User: The target is a SnoaL-like domain-containing protein from Myxococcia.

Target sequence: MGIEENKALVREYFRRMQAGEATVAEMMADDITWWVPQSSELGGTHRGKAAVLALMGKGVDLYQLPLEVEIEEMVAERDQVCVQLVVEAKTAAGLPYRNDYHFAFRIRDGKLAGVREYVDTKYASELLFPAH

Starting binder: GELLDSFSLDRPDRNFYTRAGFILAYMIFKSTDPELREDAKALLAEVNELIRNKDYDPERKKKVFAALKRLQARYQAEQERKKQ

In silico complex, binder last:
């Protein structure tokens, strides 16, 4: 697939995620990897579609859905698409949450094959995983 | 073992349906039982339509929850047979 097709795939991914459509599963390679920064409560490399779907299911409960996603910038080269975006939501506790994300997607055979999710983990931890 | 862990009707409607969707997607991917996969796909399509239309009728939600629990039970039975 070309660069514009890869960008279109990533835009569709975020549309489905924001809409709450679990058909995002159809966009993922069976062997997809998804990395979350090590210091996050959900940190590490989640390997395989089953693990990634489980990760997404856990993520649902961090918020009062829906999420609002604003893509600010998208660049692509070869099989990679990188996206700067803002997520706005209410946390599960009803508090406002607004964070900046950088996603790096690797595309293979028209599917998402690898994801690296970069975010301010200190802010995310304090808001999405509050201590008692 | 966490497929319906702590999942309940008490969740806000959008959270309930979105999580149900991911649970269904998980079973569709993992199951090797064609009938279970077909039934799970049908329920997933219904869930996505309910989200799309914002059709959050409480009785419909109870039906979806019951259907999801039945599918999970079938999926667990499949997994137990595979261990034997």
């Amino acid at each position: 697939m070309g660069i514009e097709e890869n960008k279109a795939l990533v835009r569709e991914y975020f549309r489905r995620m924001q809409a709450g459509e679990a058909t995002v599963a159809e966009m993922m390679a069976d062997d997809i990897t998804w990395w979350v920064p090590q210091s996050s409560e959900l940190g590490g490399t989640h390997r395989g579609k089953a693990a990634v779907l489980a990760l997404m299911g856990k993520g649902v409960d961090l918020y009062q859905l829906p999420l609002e996603v604003e893509i600010e910038e998208m660049v692509a080269e070869r099989d990679q698409v990188c996206v700067q975006l803002v997520v706005e939501a209410k946390t599960a506790a009803g508090l406002p949450y607004r964070n900046d994300y950088h996603f790096a997607f690797r595309i293979r055979d028209g599917k998402l094959a690898g994801v690296r999710e970069y975010v301010d983990t200190k802010y995310a931890s304090e808001l999405l995983f509050p201590a008692h | 073992g966490e497929l319906l862990d702590s999942f309940s009707l008490d969740r806000p409607d959008r959270n309930f349906y979105t999580r149900a969707g991911f649970i269904l997607a998980y079973m569709i991917f993992k199951s090797t039982d064609p009938e279970l996969r077909e039934d799970a796909k049908a329920l997933l399509a219904e869930v996505n339509e309910l989200i799309r239309n914002k059709d959050y009728d409480p009785e419909r939600k109870k039906k979806v929850f019951a259907a999801l629990k039945r599918l999970q039970a079938r999926y667990q039975a499949e997994q137990e047979r595979k261990k034997q």

Expert: All structures and outcomes here are computed predictions, not measurements.

User: In the first trial, does R11K+N15A+T18I tighten or loosen the modelled complex?

Expert: It loosens it greatly. K11 keeps the salt bridge to target D61, and I18 adds contact with target G20. But alanine cannot make N15's hydrogen bonds to the target backbone at V60, Y63 and L65, a likely cause.

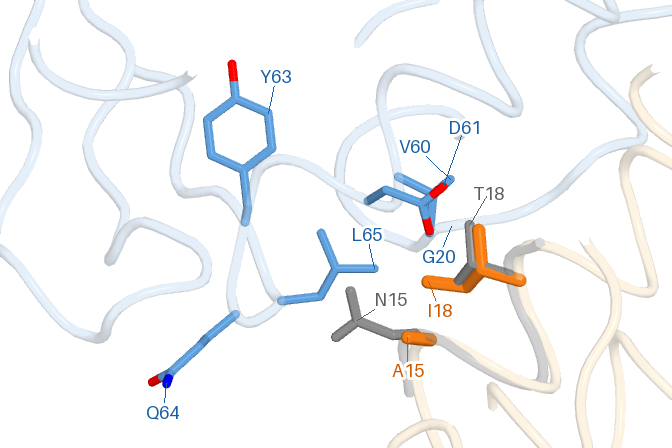
N15A and T18I near target V60 and L65, with old side chains gray, new ones orange and target residues blue. Here and below, any dashes link polar atoms that lie close in one sampled model; the text goes by what most predictions agree on, which may be fewer bonds.

User: Tell me what R11H+F29I+K30Y does to predicted affinity.

Expert: It lowers it sharply. H11 loses the salt bridge to target D61, and I29 retains target K49 but lets go of D30 and A50. Y30's new hydrogen bond to the target's A50 backbone apparently cannot compensate.

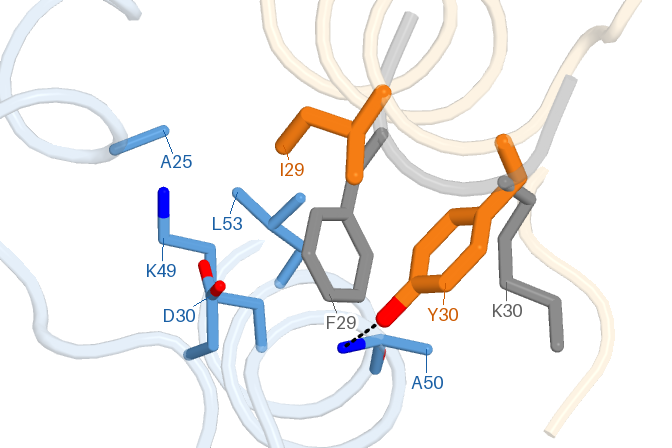
F29I and K30Y near target D30, K49 and A50.

User: Does N15V+G21A make the modelled binder less effective?

Expert: Yes, far less. Valine still rests on target L65 but has no amide for the backbone hydrogen bonds, again suggesting they matter. A21, like the glycine, only grazes target A22.

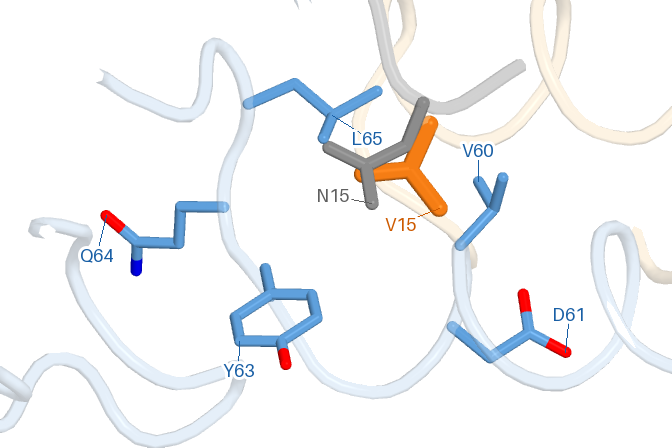
N15V near target V60, Y63 and L65.

User: Does F22Y+F65Y leave predicted affinity intact?

Expert: Yes, essentially, and the starting design stays. Y22 loses target M17, but its ring covers the same largely nonpolar patch of A22, V24, L53, M56, G57 and V60. Binder position 65 is off the interface.

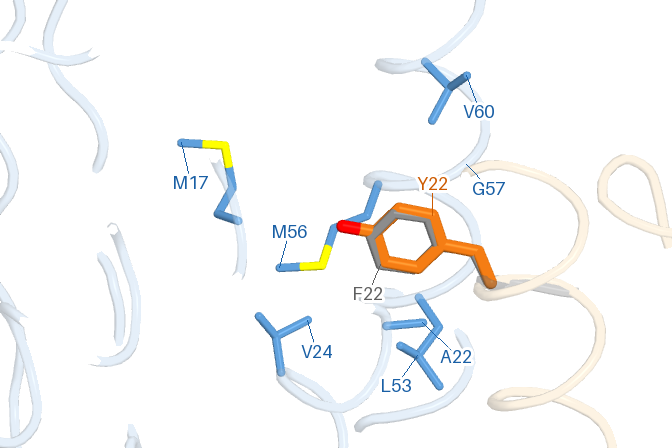
F22Y near target V24, L53 and M56.

User: Is the target predicted to be held more firmly with F22M+R52N?

Expert: No, less firmly. Flexible methionine reaches only target A22 and M56 within the ring's patch, and short, neutral N52 gives up the salt bridge to target E21. Either loss could be responsible.

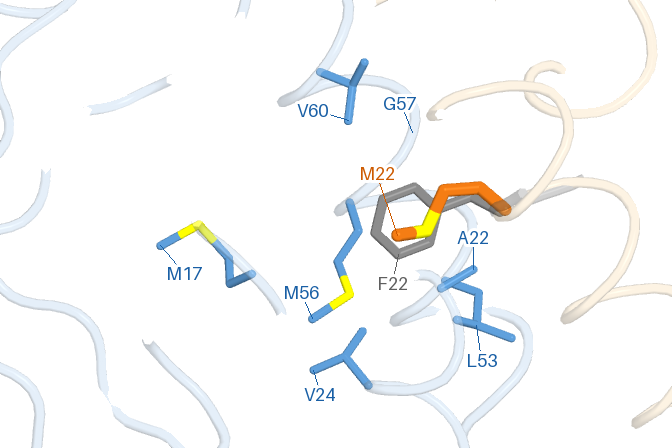
F22M near target A22 and M56.

User: Is L3F+T18V predicted to be beneficial, detrimental or neutral?

Expert: Beneficial, making this the best design so far. F3, in the binder's first helix, lies against target A54 and G57, where leucine had no stable contact. V18 replaces a hydroxyl with a methyl beside target V60 and L65, and also reaches G20. Both plausibly improve nonpolar packing.

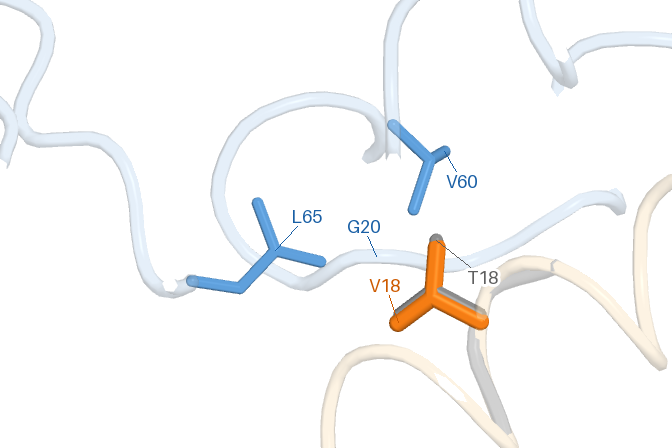
T18V near target G20, V60 and L65.

User: Building on that, does R19K+F29V+N48L tighten or loosen the modelled complex?

Expert: It tightens it, and all three are carried forward. K19 keeps arginine's salt bridge to target D61 and hydrogen bond to the G57 backbone, while adding packing on G57, V60 and D61. L48 settles against target E21 and T23, which asparagine only brushed. V29 loses target D30 but keeps K49 and A50. The credit cannot be divided.

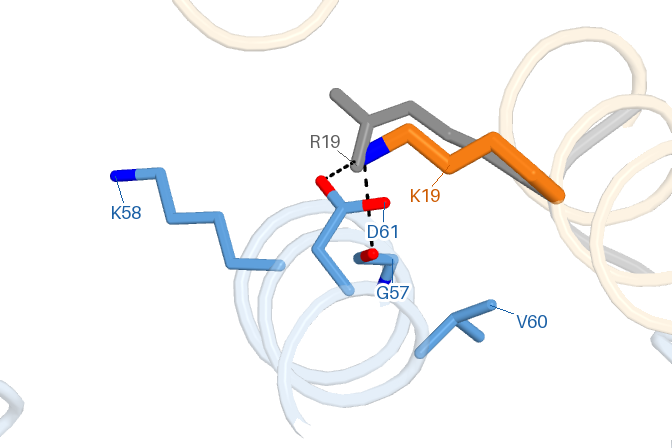
R19K near target G57, V60 and D61.

User: What does F3S+R14K+K19R+A25I do to predicted affinity?

Expert: It lowers it greatly. S3 loses the ring's contacts, and K14 loses target P66 and a hydrogen bond to the target's A19 backbone. R19 keeps its salt bridge and I25 touches more of the target, but binder R52's salt bridge disappears.

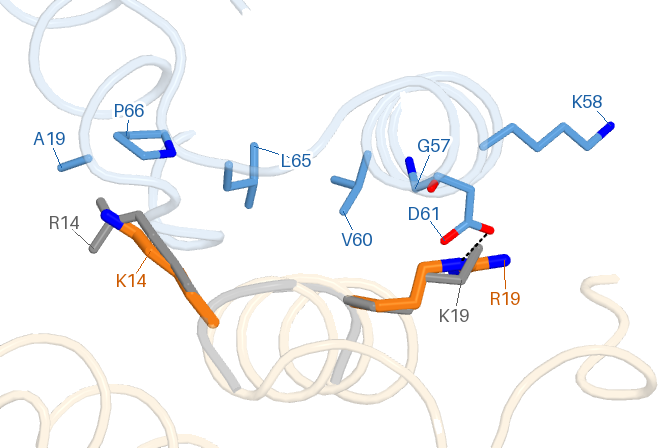
K19R and R14K near target A19, D61 and L65.

User: Does R14Q+N15Q+A25Y make the modelled binder less effective?

Expert: Yes, far less, and it docks differently. Positions 14 and 15 lose their backbone hydrogen bonds, while Y25 meets target M56 and V60 instead of L53. Weakened anchors or the ring's bulk may drive the shift.

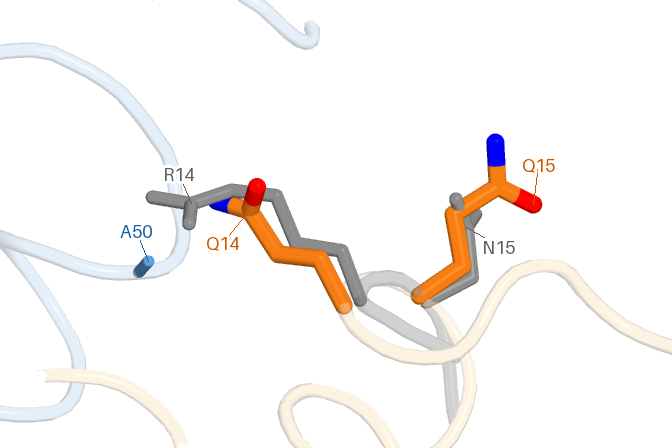
R14Q and N15Q with target A50, the old binder overlaid on the new pose.

User: Does predicted affinity survive I28L+T32K+A40L?

Expert: Yes, it is about the same, and these are not kept. None of these positions has a lasting target contact before or after.

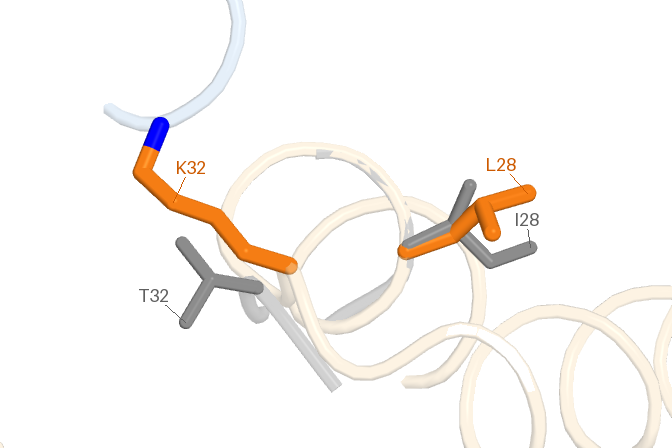
I28L and T32K, with no target residue close enough to draw.

User: Does F3V+R14M+N15S+F22Q give a firmer predicted hold than the best design so far?

Expert: No, a much weaker one. V3 and Q22 lose the aromatic contacts, and the binder shifts, putting M14 against target Y123, E126 and L127. Removing several anchors together probably leaves too little to hold the original pose.

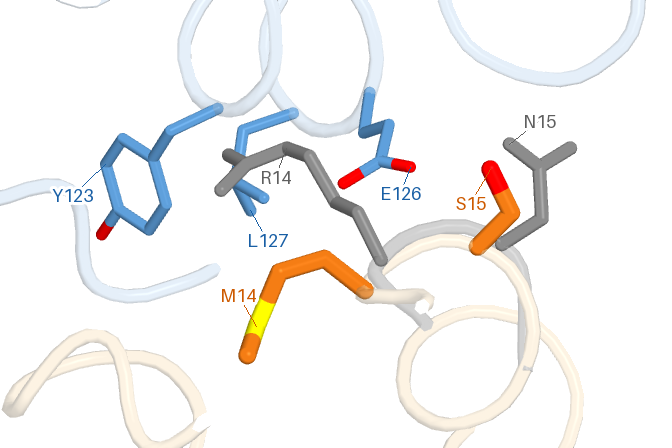
R14M and N15S with target Y123, E126 and L127, the old binder overlaid on the new pose.

User: Which predicted label fits L9Y+E38A+F65Y+Q79M: beneficial, detrimental or neutral?

Expert: Neutral, so the best design so far stands. Neither the old nor the new side chains engage the target.

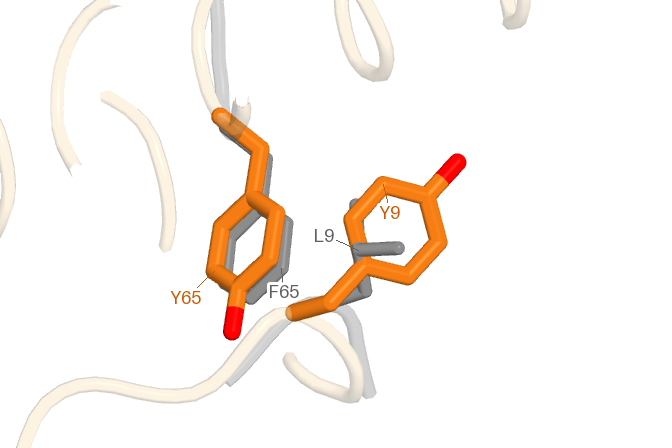
L9Y and F65Y, with no target residue close enough to draw.

User: Does R14K+G21A+F22L tighten or loosen the modelled complex?

Expert: It loosens it. L22 keeps only target M56, suggesting that, like methionine, it cannot replace a broad, flat ring. K14 also loses target A19 and P66, while A21 still just skims the surface.

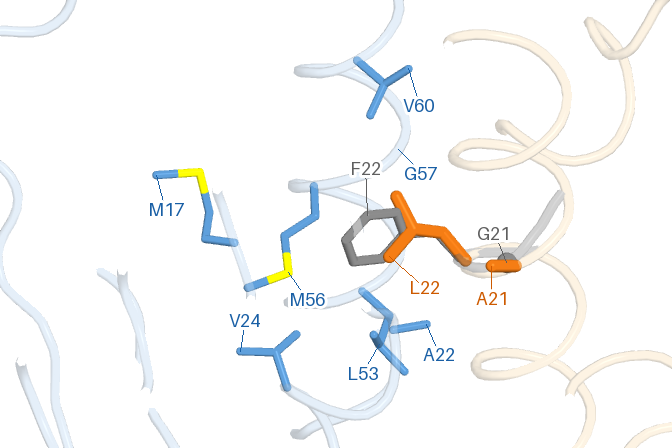
F22L and G21A near target A22 and M56.

User: Tell me how F3H+K19N+R52N affects predicted affinity.

Expert: It lowers it. The asparagines forfeit the salt bridges to target D61 and E21, and H3 retains only target A54. Binder D5 also ends up near target D61, where like charges may repel.

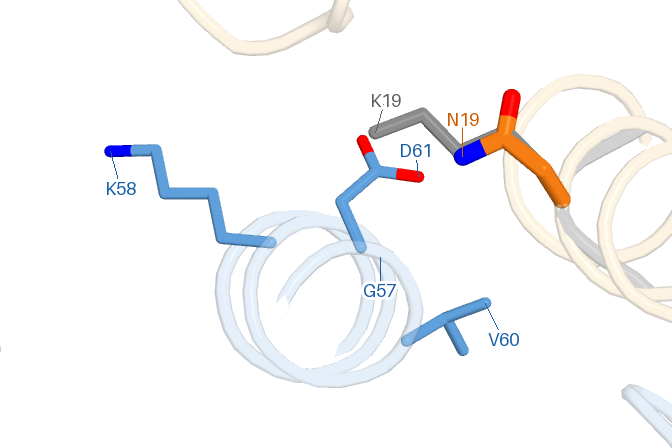
K19N near target G57 and D61.

User: Is the modelled binder less effective with N15Q+F22Y+Y26H+R52Q?

Expert: Yes, much less. Q15 preserves the backbone hydrogen bonds here, and Y22 keeps most of its patch. H26 trades packing on target A54 for a hydrogen bond to the A50 backbone, and Q52 loses the salt bridge to target E21. These losses may contribute, but hardly explain so large a drop.

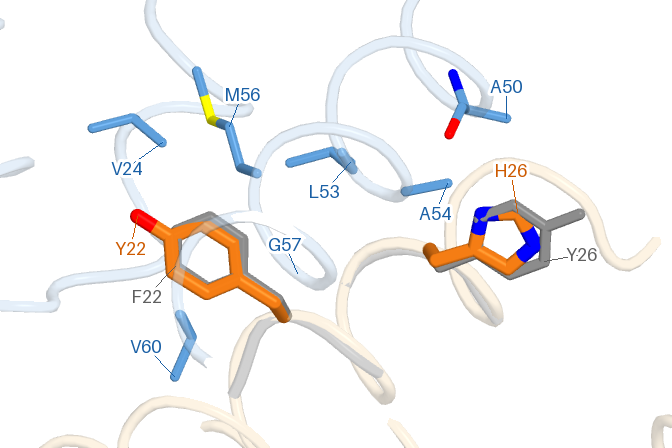
F22Y and Y26H near target A50, L53 and M56.

User: Does G1D+L9Y+A40L+L68T leave predicted affinity intact?

Expert: It actually increases it, making this the best design so far. None of these positions holds a contact with the target, and binder F3 and K19 even lose some packing, so the contacts do not explain the gain.

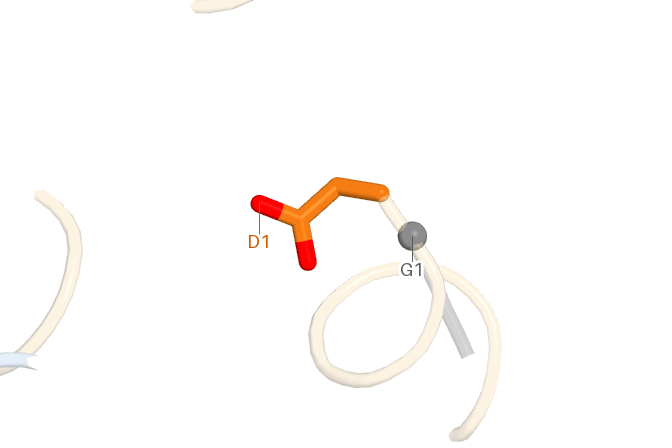
G1D, with no target residue close enough to draw.

User: I'm curious whether F3L+R14Q+L48Y holds the target more firmly in the model.

Expert: No, less firmly. L3 and Y48 keep their predecessors' contacts. The likelier causes are Q14's missing hydrogen bond to the target's A19 backbone and the loss of binder R52's salt bridge.

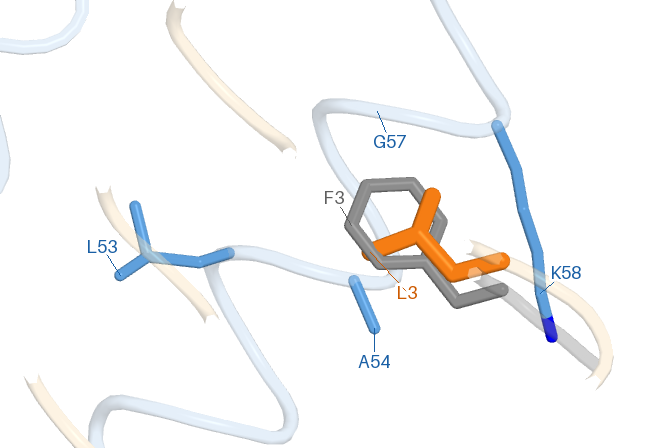
F3L near target A54 and G57.

User: Choose a predicted label for Y26G+V29A+R52M: beneficial, detrimental or neutral.

Expert: Detrimental. G26 removes the ring lying on target A50 and A54, and glycine may also destabilize the helix. A29 keeps valine's contacts, but uncharged M52 loses target E21. A new salt bridge from binder E2 to target K58 apparently falls short of compensating.

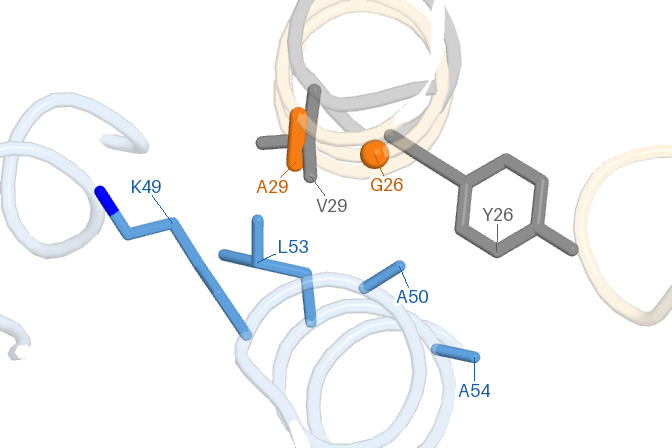
V29A and Y26G near target K49, A50 and A54.

User: Which design is best overall, and what does this target want?

Expert: The best carries L3F+T18V, R19K+F29V+N48L and G1D+L9Y+A40L+L68T. It is predicted to bind far better than the start, with a confidently modelled interface.

Final binder: DEFLDSFSYDRPDRNFYVKAGFILAYMIVKSTDPELREDLKALLAEVLELIRNKDYDPERKKKVFAATKRLQARYQAEQERKKQ

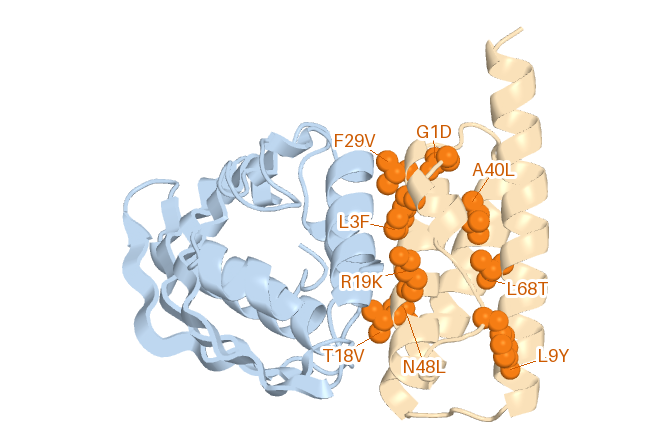
The whole final complex, target pale blue and binder pale orange, with side chains that differ from the start as orange spheres.

The predictions favor an interface carried mainly by the binder's second helix, though substitutions always came in groups, so individual roles are inferred. Position 22 suits an aromatic ring, phenylalanine or tyrosine, over the target patch around L53, M56 and V60. N15 and R14 supply hydrogen bonds to the target backbone, and every trial replacing either fares worse.

Around this core, the favored design has V18 against target V60 and L65, a small A25 against L53, and F3, Y26 and V29 along the target helix from K49 to G57. L48 rests on target E21. Positive side chains meet the target's acids, with R11 and K19 at D61 and R52 at E21.

The predictions argue against nonaromatic residues at 22, side chains that drop the hydrogen bonds at 14 or 15, stripping the rings from 3 or 26, and neutralizing the salt bridges.